Mutating an antibody Fv against a HEAT repeat protein

The target was a HEAT repeat sequence from Lachnospiraceae: MFGSKEASEDKLKKMVEKGKWDKLRKQYLDSDKTTQVALAKACAASRNDGSVNILTSLLEVDDVDVKIAAVTSLGEVGDDHVTALIRQLSVKTPADQTELKAAITKALEKIVERA

The starting Fv was: VH: EVQLVESGGGLVQPGGSLRLSCAASGFTFSKYYMNWVRQAPGKGLEWVGEIKSKAAGSTTHYAESVKGRFTISRDDSKNSLYLQMNSLKTEDTAVYYCARGGVTLNGLELPLFGFDPWGQGTTVTVSS VL: DIVMTQTPLSLSVTPGQPASISCKSSQSLLDRDENLPINWVLQKPGQSPQRLIYEGSVRASGVPDRFSGSGSGTDFTLKISRVEAEDVGVYYCMQSYDGVTFGQGTKLEIK

Modelled complex:
Amino acid sequence: MFGSKEASEDKLKKMVEKGKWDKLRKQYLDSDKTTQVALAKACAASRNDGSVNILTSLLEVDDVDVKIAAVTSLGEVGDDHVTALIRQLSVKTPADQTELKAAITKALEKIVERA
Amino acid sequence: EVQLVESGGGLVQPGGSLRLSCAASGFTFSKYYMNWVRQAPGKGLEWVGEIKSKAAGSTTHYAESVKGRFTISRDDSKNSLYLQMNSLKTEDTAVYYCARGGVTLNGLELPLFGFDPWGQGTTVTVSS
Amino acid sequence: DIVMTQTPLSLSVTPGQPASISCKSSQSLLDRDENLPINWVLQKPGQSPQRLIYEGSVRASGVPDRFSGSGSGTDFTLKISRVEAEDVGVYYCMQSYDGVTFGQGTKLEIK
């Protein structure tokens, strides 16, 4: 029952770069799907644990586009500590969601190449 | 850029030996399984074997057709994969490719990412 | 040993028309992570093989979205929604569940 604010990806990215983690979670994490996608994309701007924690929370949203955006950003900023969580997402993902399956695989590849 | 380059092919008589090399660049070689695949003239692809990553113990697995005659090894300090071929037969005549395999990450084996890229191949001809 | 059987072994397709290649494994390829240990490889004339599809349905980098992979259990399919001249070559399925085995290949030609 938190505020459902809309925000552009650019606004959210600036907040991520400034480390406004509590504000981001409080105002945007439980927002509409469009804002949740923008938040997931914005979190790619920081490797801080704050970004990773928001992204892993967004993986729990029951919306394929939010999950794709969140796992894609985890590929950019996550480290090997999130690989088990990403593989769990893969196990839970139905085989016919081929776009999400592909996003999961590509995120794991990026983490491997970075680690 | 990720690259694999095979070398060491040539003409050899039946019963002879030959060693192939695969030079890797553009990626962290030690993290990856590596494969040898061959293709006889006018035929399809045939897997020869694999060697696992350093973290997975660099263990090897071979196709039945080459088991006991071929040995795969790697030197992670030189980013190099090798295939030692002994007791060669005319049936071993083929283009030999190396291909990057799967990967180990944080104790997890991810063999499904493999077979990209492939090298250009090196030709082995076993003939009297 | 897991045998991979491709059908057809040869296709002749009019440009712009769809193509479908079937690959059947001799046993179920069950993965604990529900990922498919199936790759599709394309060998264009005079070239080395290149990865096209991996994990059953994931397109390799640079592969157009007219290529799609699907399947489960023992039955796997590669589809090309609209064949183009650059698609000519030999398509191989392969499993990496237990060792590695390739199908026999399917030669795709333009009519």

The site was largely helical, with hydrophobic L108 and V112 among charged D80, R87, E109 and E113. Target residues carry no prefix, while H: and L: mark the antibody's heavy and light chains, each numbered sequentially. All structures and binding changes came from computer prediction, not measurement.

For the H:Y32->K and L:S57->T variant, predicted affinity stayed about level with the start. In CDR-H1, the tyrosine had hydrogen-bonded to E113, whereas lysine only grazed V112. In CDR-L2, threonine rested against T98 as serine had. The tyrosine's bond seemed dispensable here, and the start remained the current lead.

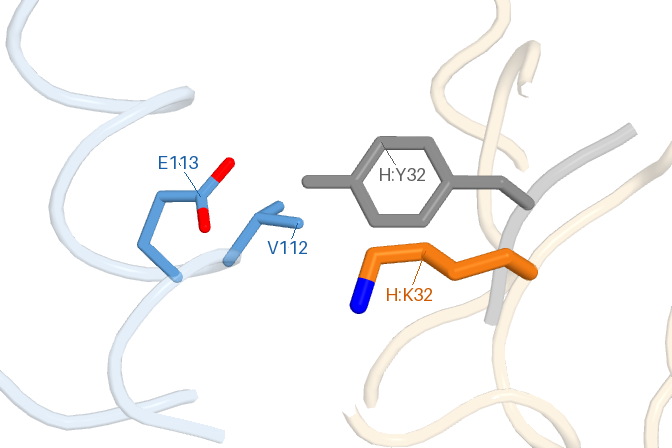
H:Y32->K beside V112 and E113, with the old side chain gray, the new one orange and target residues blue. Throughout, dashed lines are the polar contacts of just the one model drawn; the description keeps to bonds found in a majority of the models.

Together, L:D33->P and L:E34->S lowered predicted binding. In CDR-L1, the aspartate had formed a salt bridge with R87 and touched V91, while the glutamate had skimmed K101. The variant could not be placed reliably, so losing the charge pair and constraining the loop with proline were only possible causes.

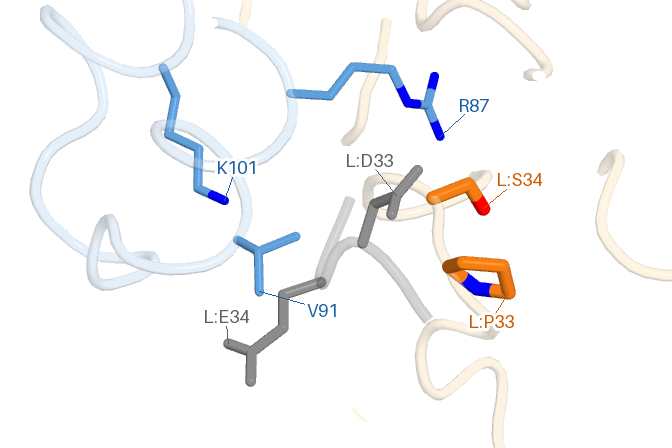
L:D33->P and L:E34->S overlaid on the earlier pose, with R87, V91 and K101.

With L:Y54->Q and L:S57->R, predicted affinity was severely compromised. The framework tyrosine had lain against T105 and E109, hydrogen-bonding to the latter, and the serine had touched T98. No dependable pose emerged. Removing an aromatic surface may have hurt, as may placing a long, positive side chain near K101.

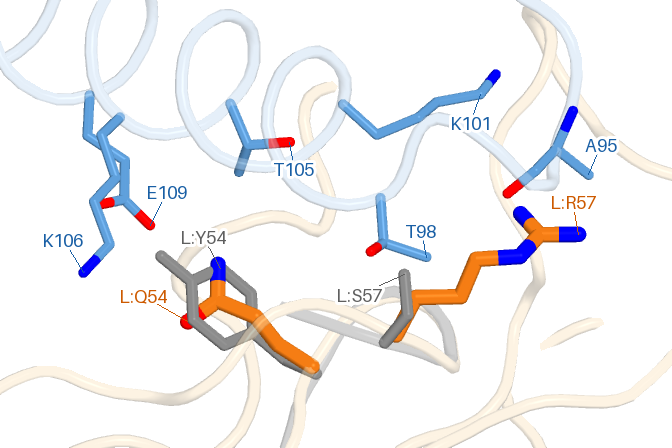
L:Y54->Q and L:S57->R overlaid on the earlier pose, with T98, K101, T105 and E109.

The binder with H:G114->P and L:N35->G was a weaker predicted hit than the current lead. The CDR-H3 glycine had made no lasting target contact, while the asparagine had hydrogen-bonded to S90. The new pose was uncertain, and the loss of that bond could not be separated from proline's possible distortion of CDR-H3.

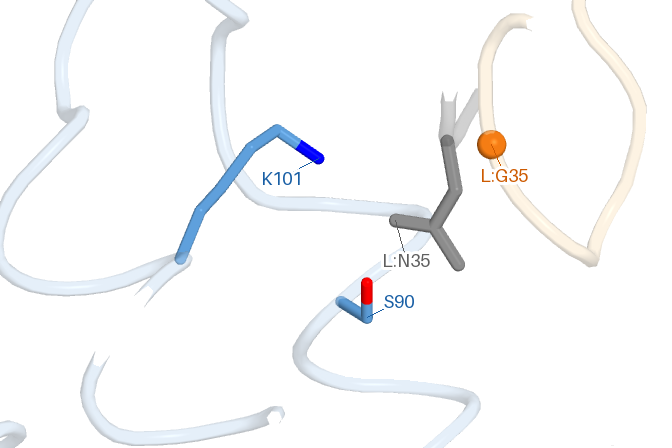
L:N35->G with S90 and K101.

For the H:V103->F and L:E34->G variant, predicted affinity rose. Valine had reached only V112, but the larger phenylalanine spanned L108, E109 and V112. The glycine's backbone hydrogen-bonded to K101, which glutamate had merely brushed. Elsewhere, H:T28 gained a hydrogen bond to E113 and H:L105 reached I111, while H:F113 gave up L108 and E109. Better coverage of the hydrophobic patch was a plausible cause, although neither mutation was tested alone. This variant became the current lead.

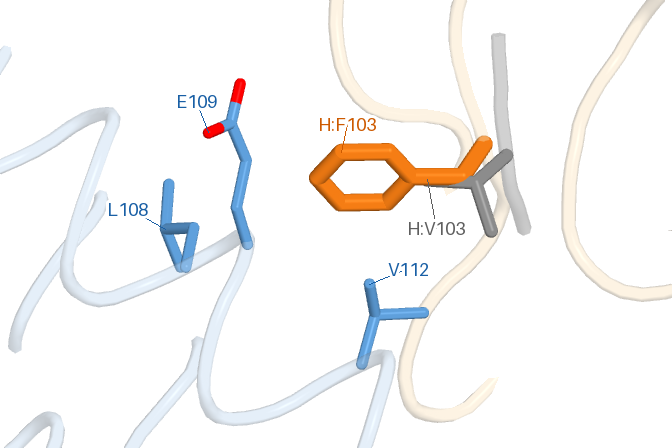
H:V103->F with L108, E109 and V112.

Combining the reversion H:F103->V with L:N35->L kept predicted binding about steady. Valine again touched only V112, and leucine traded the asparagine's bond to S90 for contact with R87. H:F113 returned to E109, and L:R51 formed a salt bridge with it, perhaps offsetting the missing ring and lost hydrogen bonds to E113. Neither mutation was kept.

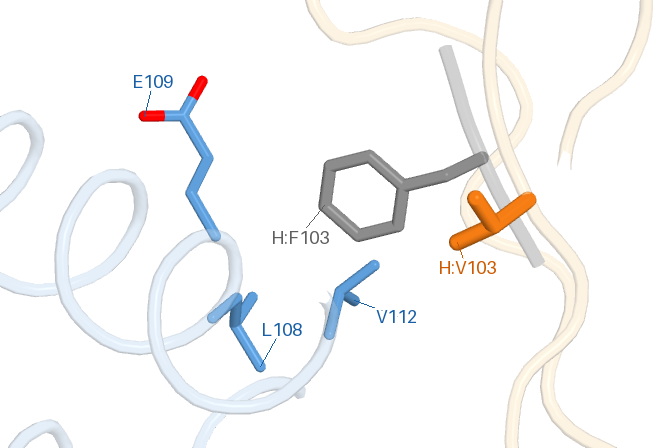
H:F103->V with L108, E109 and V112.

With H:Y32->R and H:N106->L, modelled affinity was greatly reduced. The tyrosine had bonded to E113 and lain against it, while the asparagine had nestled against D80 and bonded to its backbone. A leucine side chain cannot make that bond and may suit acidic surroundings poorly, but without a trustworthy pose this remained conjecture.

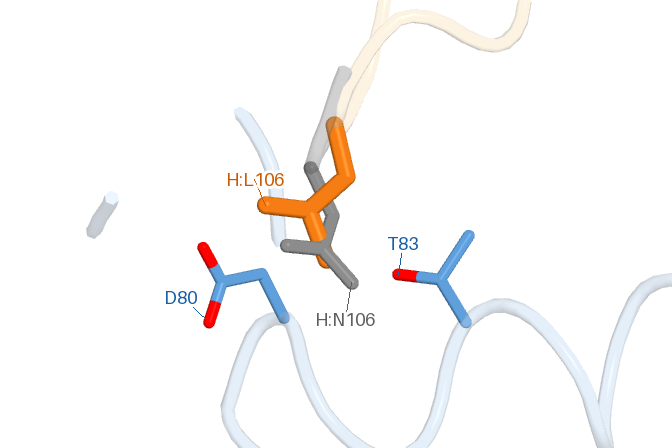
H:N106->L with D80 and T83.

The binder pairing H:Y32->R with L:Y54->V was predicted to be weaker than the current lead. Arginine replaced the tyrosine's contacts to E113 with salt bridges to E109 and E113, while valine lost the hold that L:Y54 had on T105. The new charge pairs apparently could not make up for the lost aromatic packing.

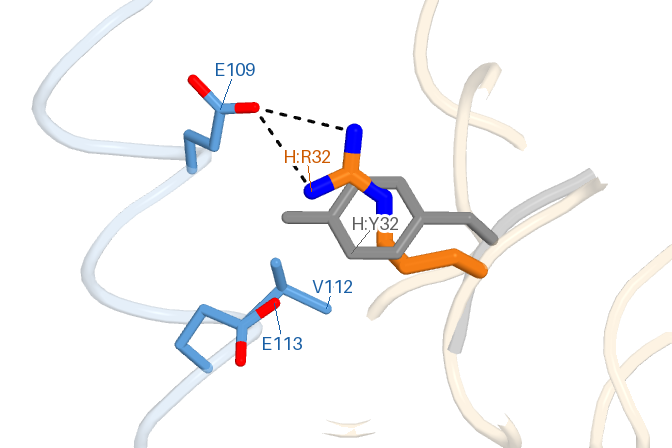
H:Y32->R with E109, V112 and E113.

For the H:N106->R and H:F113->N variant, computed affinity fell. Arginine exchanged the bond to the D80 backbone for a salt bridge with D80 and a hydrogen bond to H81. H:F113 had leaned on T105, but its smaller, polar replacement made no stable contact. Again, added polar bonds seemed a poor trade for an aromatic ring at T105.

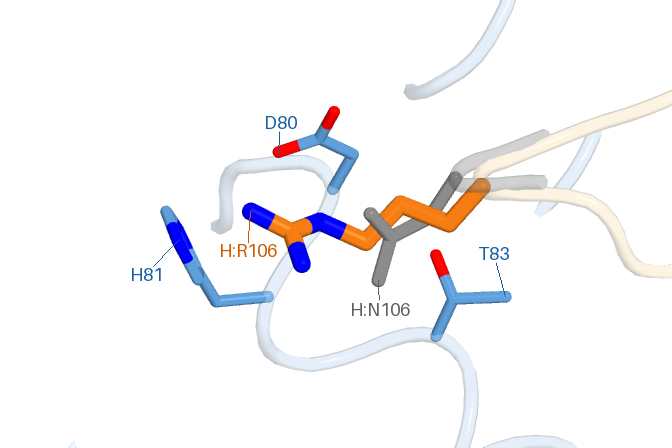
H:N106->R with D80, H81 and T83.

Together, L:N35->G and L:I38->L raised predicted binding. Glycine gave up the bond to S90, and neither residue at L:38 held the target, so local contacts did not explain the gain. CDR-L1 may have settled differently, since H:L108 now met T83, L:Y54 hydrogen-bonded to T105 and L:E55 formed a salt bridge with K101. In hindsight, H:G114->P looked the likelier cause of the earlier loss involving L:N35->G. Both new mutations joined the current lead.

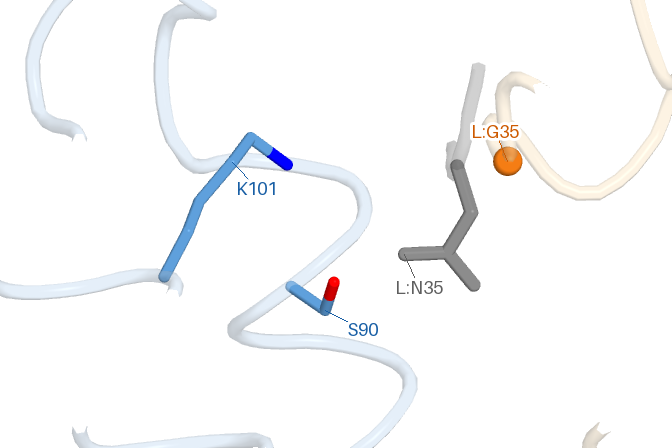
L:N35->G shown near S90 and K101.

With H:F27->R and H:N106->S, predicted affinity was essentially unaltered. Phenylalanine had scarcely reached E113, whereas arginine bonded to the backbone of R114 and A115. Serine bonded to the backbone of D80, which the current lead's asparagine only rested against. H:K31 lost its bonds to the V112 and A115 backbone, possibly cancelling these gains. The current lead was retained.

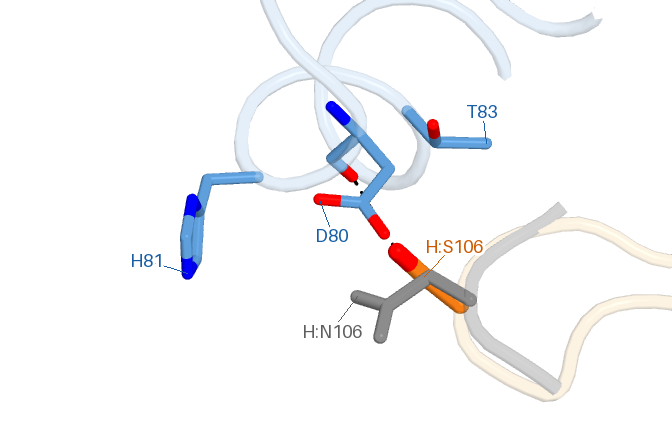
H:N106->S with D80, H81 and T83.

The binder with H:Y32->H and H:L105->N was a weaker hit in the prediction. Histidine lost the tyrosine's grip on E113. Leucine had covered T83, I111 and V112, whereas asparagine bonded to the backbone of V112, E113 and A115 in a different binding pose. This suggested that the nonpolar leucine had helped to seat CDR-H3.

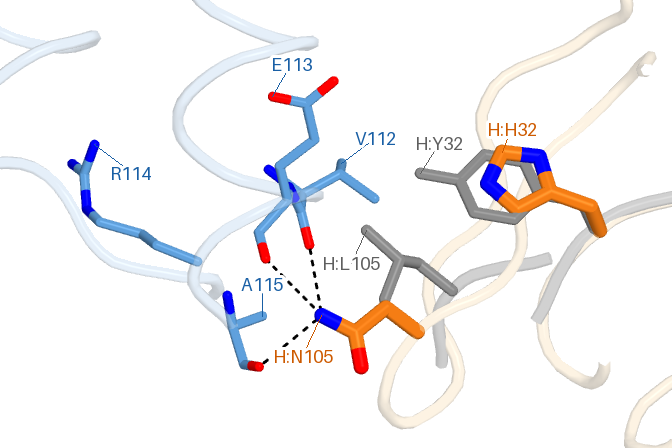
H:Y32->H and H:L105->N with V112, E113, R114 and A115, the old binder overlaid on the new pose.

For the H:F103->V and L:D33->G variant, expected affinity fell. Valine kept V112 but lost L108 and E109, and glycine offered R87 a backbone hydrogen bond in place of a salt bridge. The pose shifted, and H:T28 and H:Y32 lost their bonds to E113. Because the reversion had been tolerated before, suspicion fell on the missing aspartate, though the backgrounds differed.

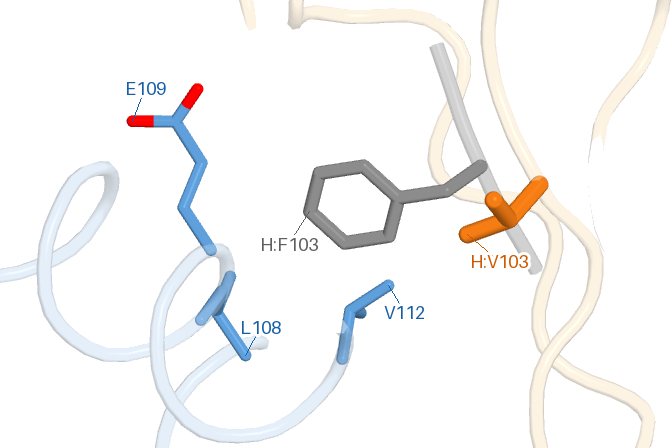
H:F103->V shown beside L108, E109 and V112.

Introducing L:D31->W and L:P37->L raised modelled binding. The aspartate had only grazed R87, and the proline and both replacements lacked persistent target contacts. The effect was presumably indirect, perhaps through the shape of CDR-L1. H:L112 took over from H:L108 against R87, L:R59 gained a hydrogen bond to T98, and L:E55 lost its bridge to K101. The variant became the current lead.

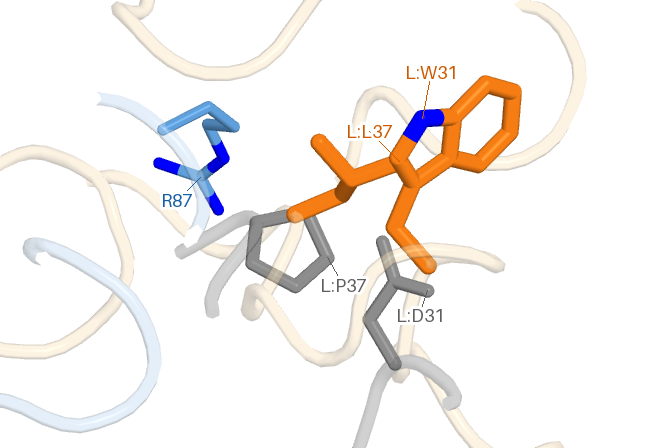
L:D31->W and L:P37->L with R87.

With H:F103->Y and L:R59->G, predicted affinity was sharply compromised. Phenylalanine had covered L108, E109 and V112, and arginine had bonded to T98. The variant's placement was too uncertain to interpret. Burying a hydroxyl in the hydrophobic patch could have been costly, as could stripping a side chain from CDR-L2.

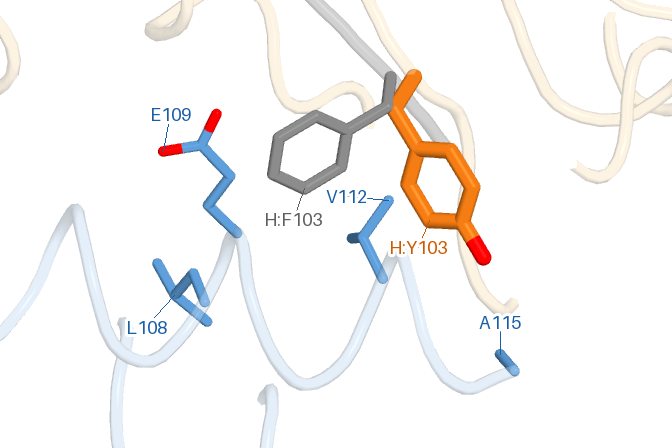
H:F103->Y with L108, E109, V112 and A115.

The best design carried H:V103->F, L:D31->W, L:E34->G, L:N35->G, L:P37->L and L:I38->L. It was predicted to bind far better than the start, with moderate confidence in the modelled interface.

Its sequence was: VH: EVQLVESGGGLVQPGGSLRLSCAASGFTFSKYYMNWVRQAPGKGLEWVGEIKSKAAGSTTHYAESVKGRFTISRDDSKNSLYLQMNSLKTEDTAVYYCARGGFTLNGLELPLFGFDPWGQGTTVTVSS VL: DIVMTQTPLSLSVTPGQPASISCKSSQSLLWRDGGLLLNWVLQKPGQSPQRLIYEGSVRASGVPDRFSGSGSGTDFTLKISRVEAEDVGVYYCMQSYDGVTFGQGTKLEIK

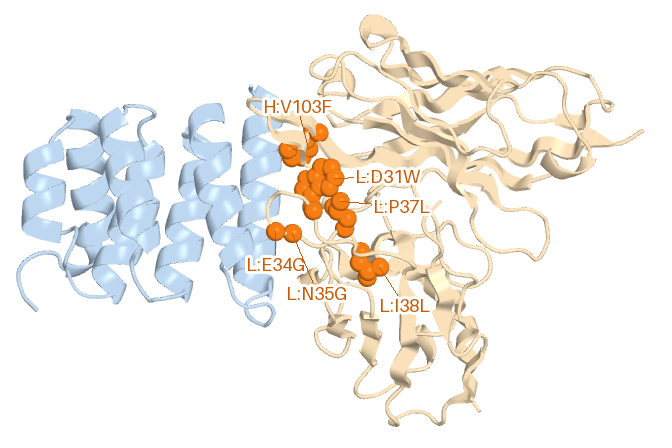
The final complex, with the target pale blue, the binder pale orange and side chains that differ from the start as orange spheres.

Overall, the predictions favored a hydrophobic CDR-H3, with phenylalanine at H:103 over L108, E109 and V112, leucine at H:105 against T83, I111 and V112, and leucines at H:110 and H:112 along R87. They also favored aromatic rings at H:113 and L:54 beside T105, an acidic L:33 facing R87, and a small polar residue at H:106 near D80. At the rim, H:T28 and H:Y32 bonded to E113, and L:R59 to T98. Every gain included a CDR-L1 change, often without direct contact. Since mutations came in pairs, the cautions were tentative: the predictions disfavored more polar residues at H:103 or H:105, proline at L:33 or H:114, and sacrificing aromatic packing for extra salt bridges.